# Design review: a nanobody against a Curtobacterium HNH endonuclease family protein

The starting design was a 126-residue nanobody seated against helices and adjoining loops of an HNH endonuclease family protein from an unclassified Curtobacterium.

Target sequence: MLSGTLVSPYTGATIDFVRGNTTSTLVQIDHVVALENAWRTGAQQLSQREREALANDPENLFAVDGHSNSQKRSGDAATWLPADKAFRCTYVEHQVSVKSSYRLWVTPAERDAMTRILRNC

Starting nanobody: QVQLQESGGGLVQAGGSLRLSCAASGGTSDLFAMAWFRQAPGKAREFAAGIIVYSGKTDYEDSVKGRFTISRDNAKNTMYLQMNSLKPEDTAVYYCAARGLNLFLSLRRESDYDYWGKGTQVTVSS

In silico complex, binder last:
């Protein structure tokens, strides 16, 4: 029997899971820069190889609670932030790093939200 | 206003090493990135290396990858460029630059940098 414990970075809450149908949805892999957001902010201009690299880049992947992941969907920093406020600096820093690496841009609202978070890091 | 002061330039033989420093002072709390640009005689100024202040993530122009290492000491507000295996083609004036967050996150665009040092000469002799 496979089992484990995850502290979701998005909530700070502990998830105990056992490999199985119901418990496997409690932990999900989130693209920190959602692929739909990346598409709208420059990934259309990337090669297919570069888009695959973006999707599989460990810097763009977190294991998180399924509830947060469902709430976030394709949201950016202006539309969704982790409930755990202590993680917000790391969250935004990863988004900035990923977008810089893949030559993506941010919307004005996204820039303003990121600036607000980063100013206090 | 952010003020930048470079140091560490000089004359060195090919194959040698130099370490450039860039001290930042003033209102540095809103900086997003710092970078080194260089201008060889008769050429346009070009990106050499950059670093994101918050994460320490780096970017390098292909011609310097593996030879140059950019780093930053947050406590001293100082950025460094360690230049190893120098070639005559590395001869240039090296400029420290700094920028805030705007809509474009690539570190390579000169026009995104708001603050510039006066430059320091690096000369690599054969």
């Amino acid at each position: 029997m496979l089992s484990g414990t995850l502290v979701s970075p998005y909530t700070g809450a502990t998830i105990d899971f056992v490999r199985g149908n119901t418990t496997s949805t409690l932990v999900q892999i989130d693209h920190v820069v959602a692929l739909e957001n990346a598409w709208r902010t420059g990934a259309q201009q990337l090669s297919q190889r570069e888009r695959e690299a973006l999707a599989n880049d460990p810097e763009n992947l977190f294991a998180v609670d399924g509830h947060s992941n469902s709430q976030k969907r394709s949201g950016d920093a202006a539309t969704w932030l982790p409930a755990d406020k202590a993680f917000r600096c790391t969250y935004v820093e990863h988004q900035v790093s990923v977008k810089s690496s893949y030559r993506l841009w941010v919307t004005p609202a996204e820039r303003d939200a990121m600036t607000r978070i980063l100013r206090n890091c | 206003q952010v003020q930048l002061q470079e140091s560490g330039g000089g004359l060195v033989q090919a194959g040698g090493s130099l370490r450039l420093s860039c001290a930042a002072s003033g209102g540095t709390s809103d900086l997003f990135a710092m970078a080194w640009f260089r201008q060889a005689p008769g050429k346009a100024r070009e990106f050499a290396a950059g670093i994101i202040v918050y994460s320490g993530k780096t970017d390098y122009e292909d011609s310097v990858k593996g030879r140059f290492t950019i780093s930053r000491d947050n406590a001293k507000n100082t950025m460094y460029l360690q230049m190893n295996s120098l070639k005559p083609e590395d001869t240039a004036v090296y400029y420290c630059a700094a920028r805030g967050l705007n809509l474009f996150l690539s570190l390579r665009r000169e026009s995104d940098y708001d603050y510039w040092g006066k430059g320091t000469q690096v000369t690599v002799s054969s």

Numbering runs sequentially along each chain, without an antibody scheme. All structures were predicted, and the changes in binding came from a computational assessment of those structures, not from measurement.

In CDR3, Leu101 lay against target Arg111 and Phe104 against target Trp105, while Leu103 and Leu105 combined side-chain packing with backbone hydrogen bonds. In CDR2, Tyr54 rested on target Glu93 and Leu118, and Lys57 paired with target Glu59. CDR1 supplied Phe32, which touched target Val96, and Asp30, which formed a salt bridge with target Arg119.

## 1. I52L and S106A

With I52L in CDR2 and S106A in CDR3, predicted binding was stronger, and this design became the current lead. Ile52 had only grazed target Val96, Ser97 and Ser100, whereas leucine, which branches farther from the backbone, settled against the serines. Binder position 106 exchanged a marginal touch on target Ser100 for packing against target Arg103. Binder Leu101 also gained contact with target Met114 and Thr115. A closer fit probably helped, though neither substitution was tested alone.

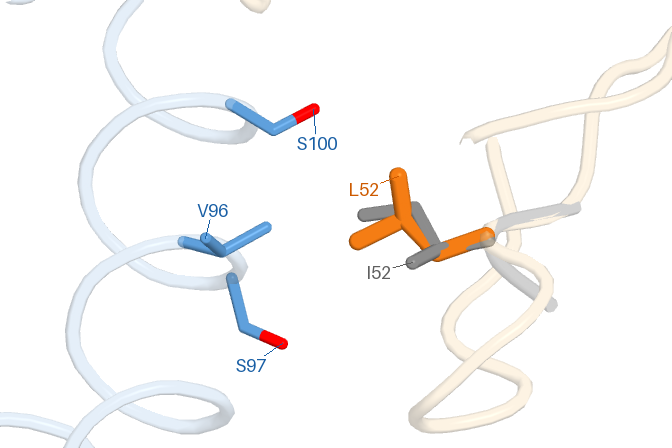
I52L, with the old side chain in gray, the new one in orange, and target Val96, Ser97 and Ser100 in blue. Each close-up shows one of several predicted models, with close polar atoms joined by dashes; some don't hold up in repeat predictions, and the text doesn't count them.

## 2. L105R

The CDR3 substitution L105R made predicted binding much weaker. In the current lead, Leu105 nestled among target Val96, Lys99, Ser100 and Val106, its backbone hydrogen-bonded to target Ser100 and Leu104. The arginine design could not be placed reliably. A long, charged side chain probably suited neither the nonpolar valines nor the nearby lysine.

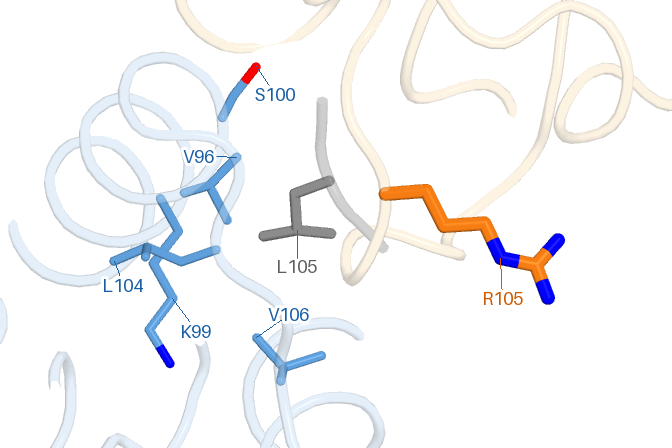
L105R laid onto the earlier design's pose, with target Val96, Lys99, Ser100, Leu104 and Val106.

## 3. Y54I and L105E

When Y54I was combined with L105E, the modelled interface deteriorated sharply. No dependable pose emerged to show what became of the packing of Tyr54 on target Glu93 and Leu118. Burying a carboxylate beside the target's valines would be costly, which fits the result with arginine at binder position 105, but Y54I may have contributed too.

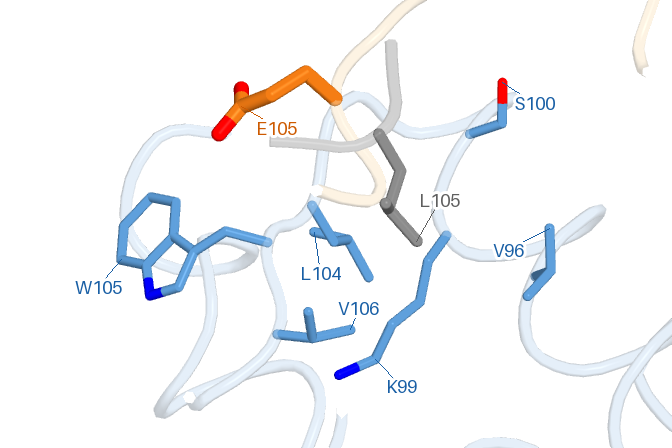
L105E superimposed on the earlier design's pose, near target Val96, Lys99, Ser100 and Val106.

## 4. K57Y and F104S

Pairing K57Y with F104S gave far weaker predicted binding. In the current lead, Lys57 formed a salt bridge with target Glu59 and a hydrogen bond with target Ser101, while Phe104 leaned on target Arg103. The design gave up a positive charge and an aromatic contact surface together, and its position on the target was uncertain. Either loss could have been responsible.

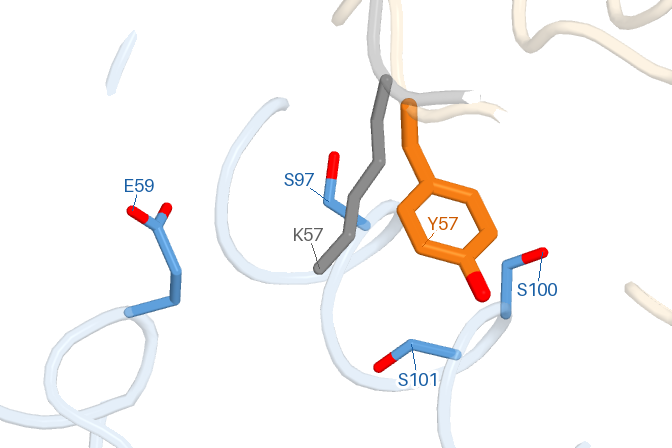
K57Y beside target Glu59, Ser97, Ser100 and Ser101.

## 5. L103N and F104P

The neighbouring CDR3 substitutions L103N and F104P weakened predicted binding. Leu103 had packed against target Val106, Pro108 and Arg111, pairing its backbone with that of the valine. Asparagine still hydrogen-bonded to the valine's backbone, but lay against target Trp105 instead. Pro104 merely brushed target residues 103 to 105, and binder Leu101 lost touch with target Thr115. Both reduced nonpolar packing and proline's constraint on the loop were plausible causes.

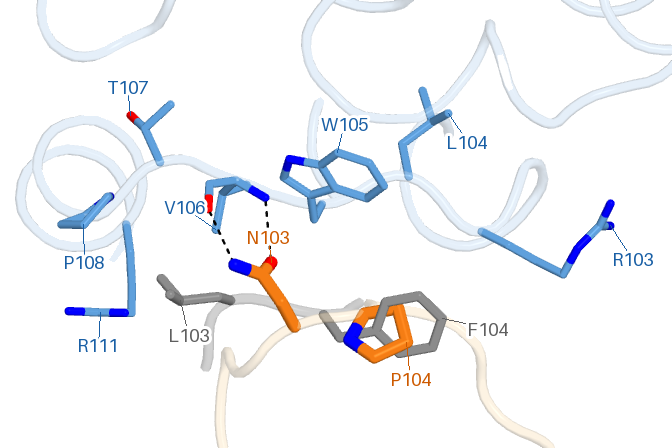
L103N and F104P along the target loop from Arg103 to Thr107, with target Pro108 and Arg111.

## 6. Y54R

The modelled interface improved with Y54R in CDR2, and the substitution joined the current lead. Tyrosine had rested against target Glu93 and Leu118. Arginine kept the packing on that leucine and added a hydrogen bond to its backbone. The advantage probably came from a flexible chain that could lie along a nonpolar surface while presenting hydrogen-bond donors at its tip.

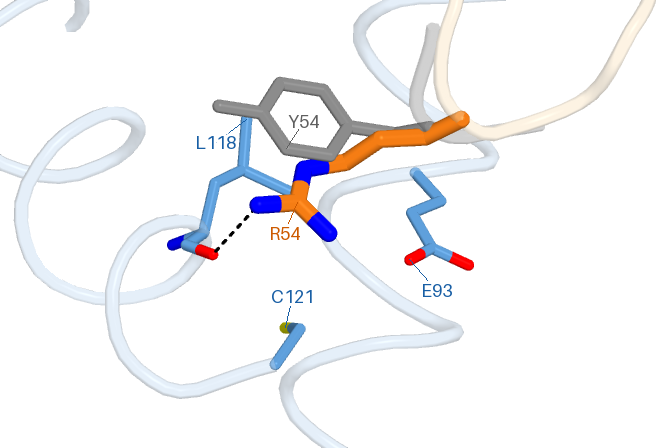
Y54R with target Glu93, Leu118 and Cys121.

## 7. K57Y

Tried alone, K57Y left predicted binding much weaker. Tyrosine packed against target Ser100 and Ser101, but replaced neither the lysine's salt bridge to target Glu59 nor its hydrogen bond. Elsewhere in CDR2, Leu52 lost contact with target Ser100, and Arg54 lost its bond to the backbone of target Leu118. A new hydrogen bond from binder Ser55 to target Ser97 did not compensate. The lysine's charge pair appeared to help seat the whole loop.

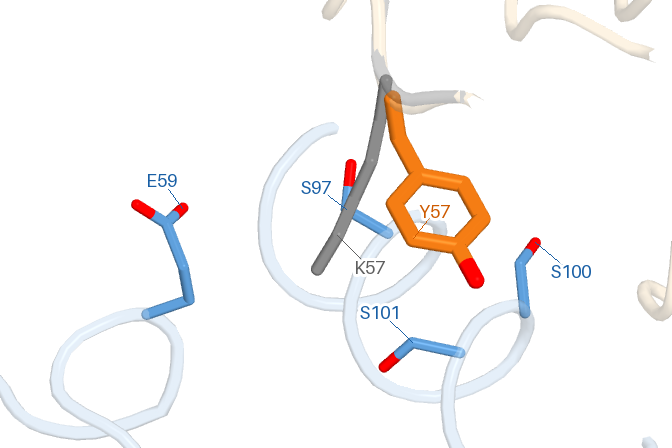
K57Y among target Glu59, Ser97, Ser100 and Ser101.

## 8. R54Y and F104H

A design carrying R54Y and F104H had weaker predicted binding than the current lead. The restored tyrosine returned to target Glu93 and Leu118 without arginine's hydrogen bond. His104 only skimmed target Trp105, where phenylalanine had packed, and the backbone bond between binder Leu105 and target Leu104 disappeared. Undoing the gain of design 6 could have accounted for the outcome, so histidine's own effect remained unclear.

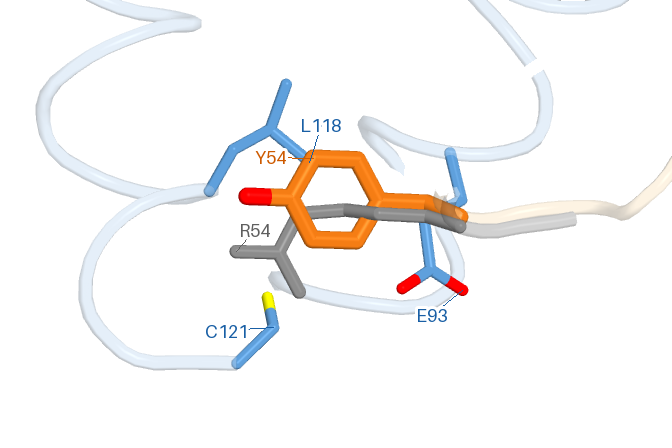
R54Y next to target Glu93, Leu118 and Cys121.

## 9. D30N and R54Y

With D30N in CDR1 alongside R54Y, the modelled interface deteriorated. Neutral Asn30 lost the salt bridge to target Arg119 and found no lasting partner. Tyr54 again lacked the bond to the backbone of target Leu118, although binder Phe104 gained packing against target Arg103. Since tyrosine was already the less favored residue at position 54, the result said little about the value of Asp30.

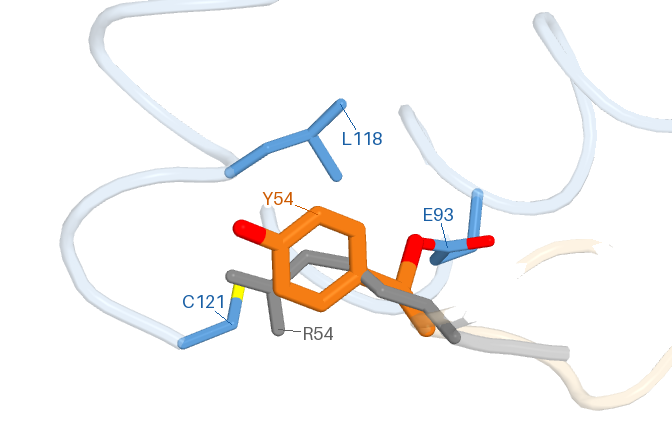
R54Y shown against target Glu93, Leu118 and Cys121.

## 10. L101I and L103I

Predicted binding became far weaker after the CDR3 substitutions L101I and L103I. Ile101 retained target Arg111 but no longer reached target Met114 or Thr115. Ile103 kept its backbone bond to target Val106 while losing the packing on that residue and on target Pro108 and Arg111. Binder Leu105 also lost its backbone bond to target Leu104. Isoleucine matches leucine in size and is similarly hydrophobic, so branching next to the backbone was the likely problem at one or both positions.

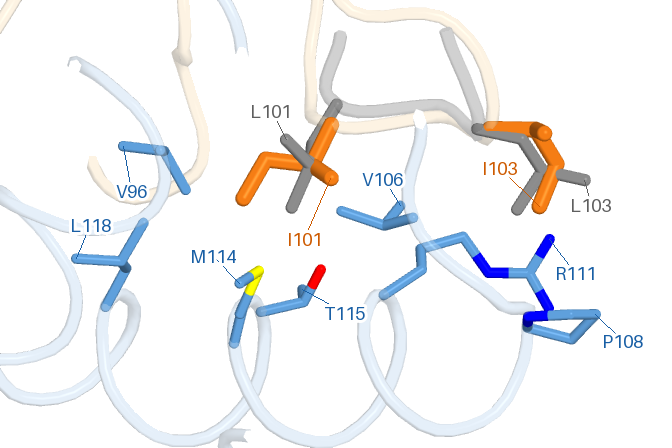
L101I and L103I facing target Val106, Pro108, Arg111, Met114 and Thr115.

## 11. L101Q

L101Q caused a large deterioration in the modelled interface. Leucine had covered target Arg111, Met114 and Thr115, and with glutamine no trustworthy placement was found. This helical patch offers methionine and the aliphatic stem of arginine, so a polar amide would probably have shed water there without adequate hydrogen bonds in return.

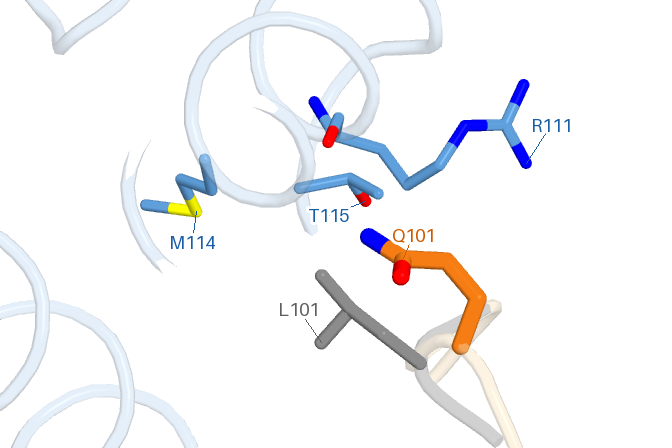
L101Q overlaid on the earlier design's pose, with target Arg111, Met114 and Thr115.

## 12. F104L

The single substitution F104L greatly weakened predicted binding. Phe104 had lain against target Trp105 in the current lead, and the leucine design's pose was too uncertain to interpret. Hydrophobicity alone seemed insufficient here. A flat ring may have met the tryptophan in a way that a branched aliphatic chain could not.

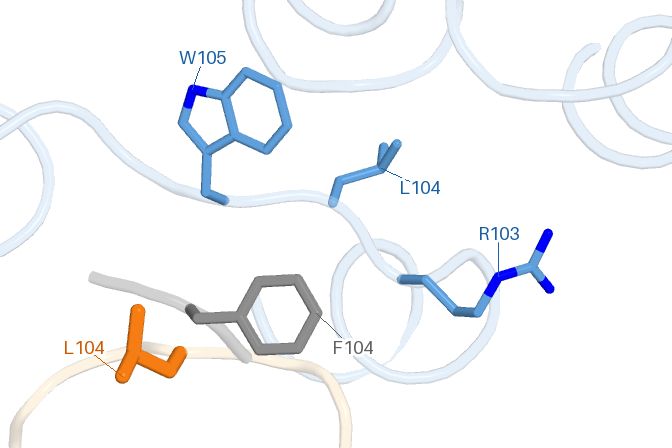
F104L placed on the earlier design's pose, beside target Arg103, Leu104 and Trp105.

## 13. L52N

After L52N in CDR2, the modelled interface deteriorated severely. Leucine's packing against target Ser97 and Ser100 gave way to a glancing contact with target Val96. The backbone bond from binder Leu105 to target Leu104 was lost as well. Although serines can hydrogen-bond to an amide, this site seemed to favor nonpolar bulk, perhaps partly to support CDR3.

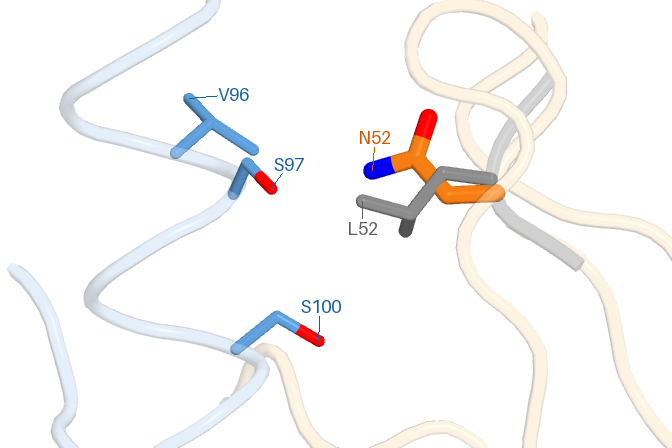
L52N near target Val96, Ser97 and Ser100.

## 14. D30F and F32L

Together, D30F and F32L left predicted binding essentially unchanged, and the current lead was retained. Phe30 gave up the salt bridge to target Arg119 and made no persistent contact, while Leu32 took over the packing against target Val96. The salt bridge therefore looked dispensable, unless the two CDR1 substitutions had offsetting effects.

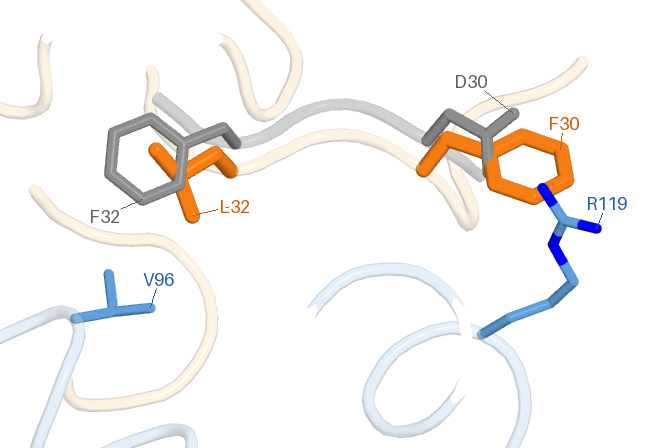
D30F and F32L with target Val96 and Arg119.

## 15. L101F and F104H

Combining L101F with F104H strengthened predicted binding, and both were carried into the current lead. Phe101 kept target Arg111 and Met114, let go of target Thr115, and extended to target Val96 and Leu118. Its backbone also hydrogen-bonded to target Arg111. His104 preserved ring packing against target Trp105, and binder Lys57 gained a hydrogen bond to target Ser97. Fuller coverage of the nonpolar patch was a plausible explanation, but the substitutions were not separated.

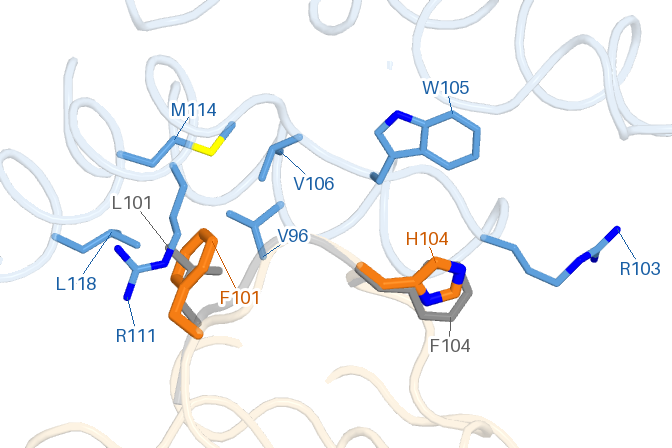
L101F and F104H amid target Val96, Trp105, Arg111, Met114 and Leu118.

## 16. R108S

R108S in CDR3 improved the modelled interface, making this design the current lead. Neither arginine nor serine at binder position 108 touched the target consistently, so the contacts did not explain the gain.

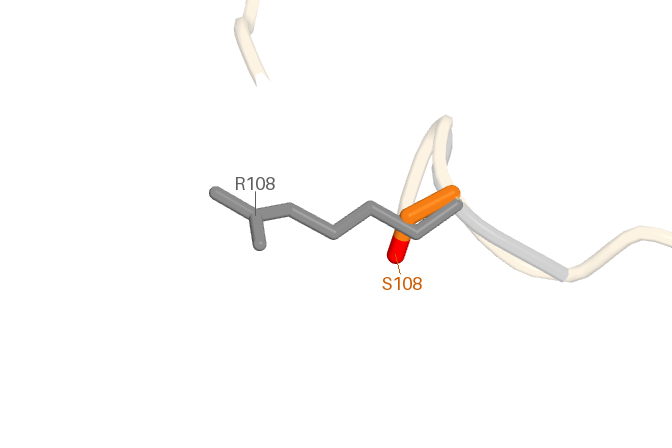
R108S, with no target residue close enough to be drawn.

## 17. R54G and F101Y

With R54G and F101Y, predicted binding was far weaker. In the current lead, Arg54 formed a salt bridge with target Glu93, lay against target Leu118 and hydrogen-bonded to the backbone of target Cys121. Glycine kept none of this. Tyr101 packed against target Thr115 and Leu118, losing target Val96, Arg111 and Met114, and binder Leu105 also lost that valine. The added hydroxyl may have displaced the ring, but its effect could not be separated from the removal of arginine.

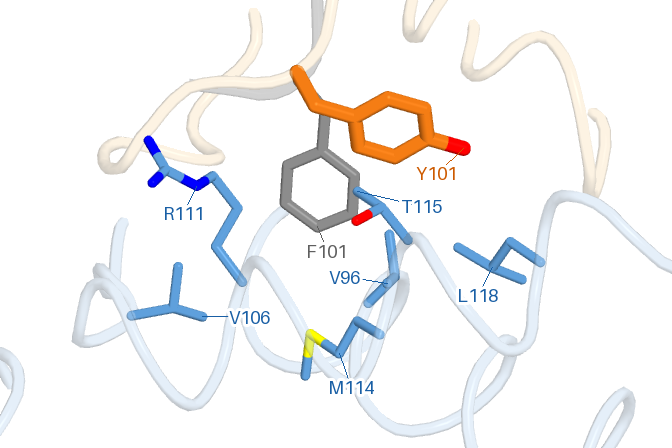
F101Y with target Val96, Val106, Arg111, Met114, Thr115 and Leu118.

## The final design

Design 16 was the best overall, carrying I52L, Y54R, L101F, F104H, S106A and R108S. Its predicted binding was much stronger than that of the starting design, and its interface was modelled with confidence.

Final nanobody: QVQLQESGGGLVQAGGSLRLSCAASGGTSDLFAMAWFRQAPGKAREFAAGILVRSGKTDYEDSVKGRFTISRDNAKNTMYLQMNSLKPEDTAVYYCAARGFNLHLALSRESDYDYWGKGTQVTVSS

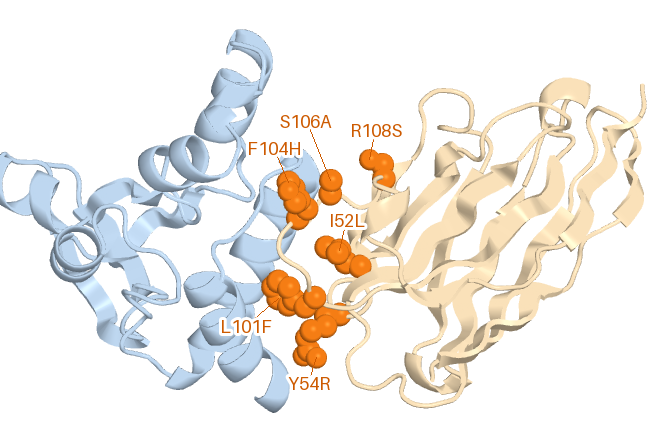
The whole final complex, with the target in pale blue, the binder in pale orange, and side chains that differ from the start as orange spheres.

## What this target wants from a binder

The predictions favored a hydrophobic CDR3 held to the target by backbone hydrogen bonds. Binder Leu103 and Leu105 paired with the backbone of target Val106 and Leu104 while packing against the adjacent helices. Binder position 101 suited leucine or, in the best design, phenylalanine spanning target Val96, Arg111, Met114 and Leu118. Binder position 104 appeared to need an aromatic ring, phenylalanine or histidine, beside target Trp105.

In CDR2, the predictions favored long, positive side chains, with Lys57 facing target Glu59 and Arg54 near target Glu93. Leucine was much preferred to asparagine at binder position 52, although it was not among the final design's main contacts. Binder Ala106 packed against target Arg103, and the benefit of binder Ser108 remained unexplained. CDR1 seemed more tolerant, with either phenylalanine or leucine at position 32 covering target Val96.

On the binder, single substitutions argued against arginine at 105, polar amides at 52 and 101, leucine at 104 and tyrosine at 57. Paired substitutions gave less certain warnings against glutamate at 105, isoleucine or tyrosine at 101, isoleucine or asparagine at 103, serine or proline at 104, and glycine or isoleucine at 54. In CDR3, the predictions favored matching side-chain shape as well as hydrophobicity.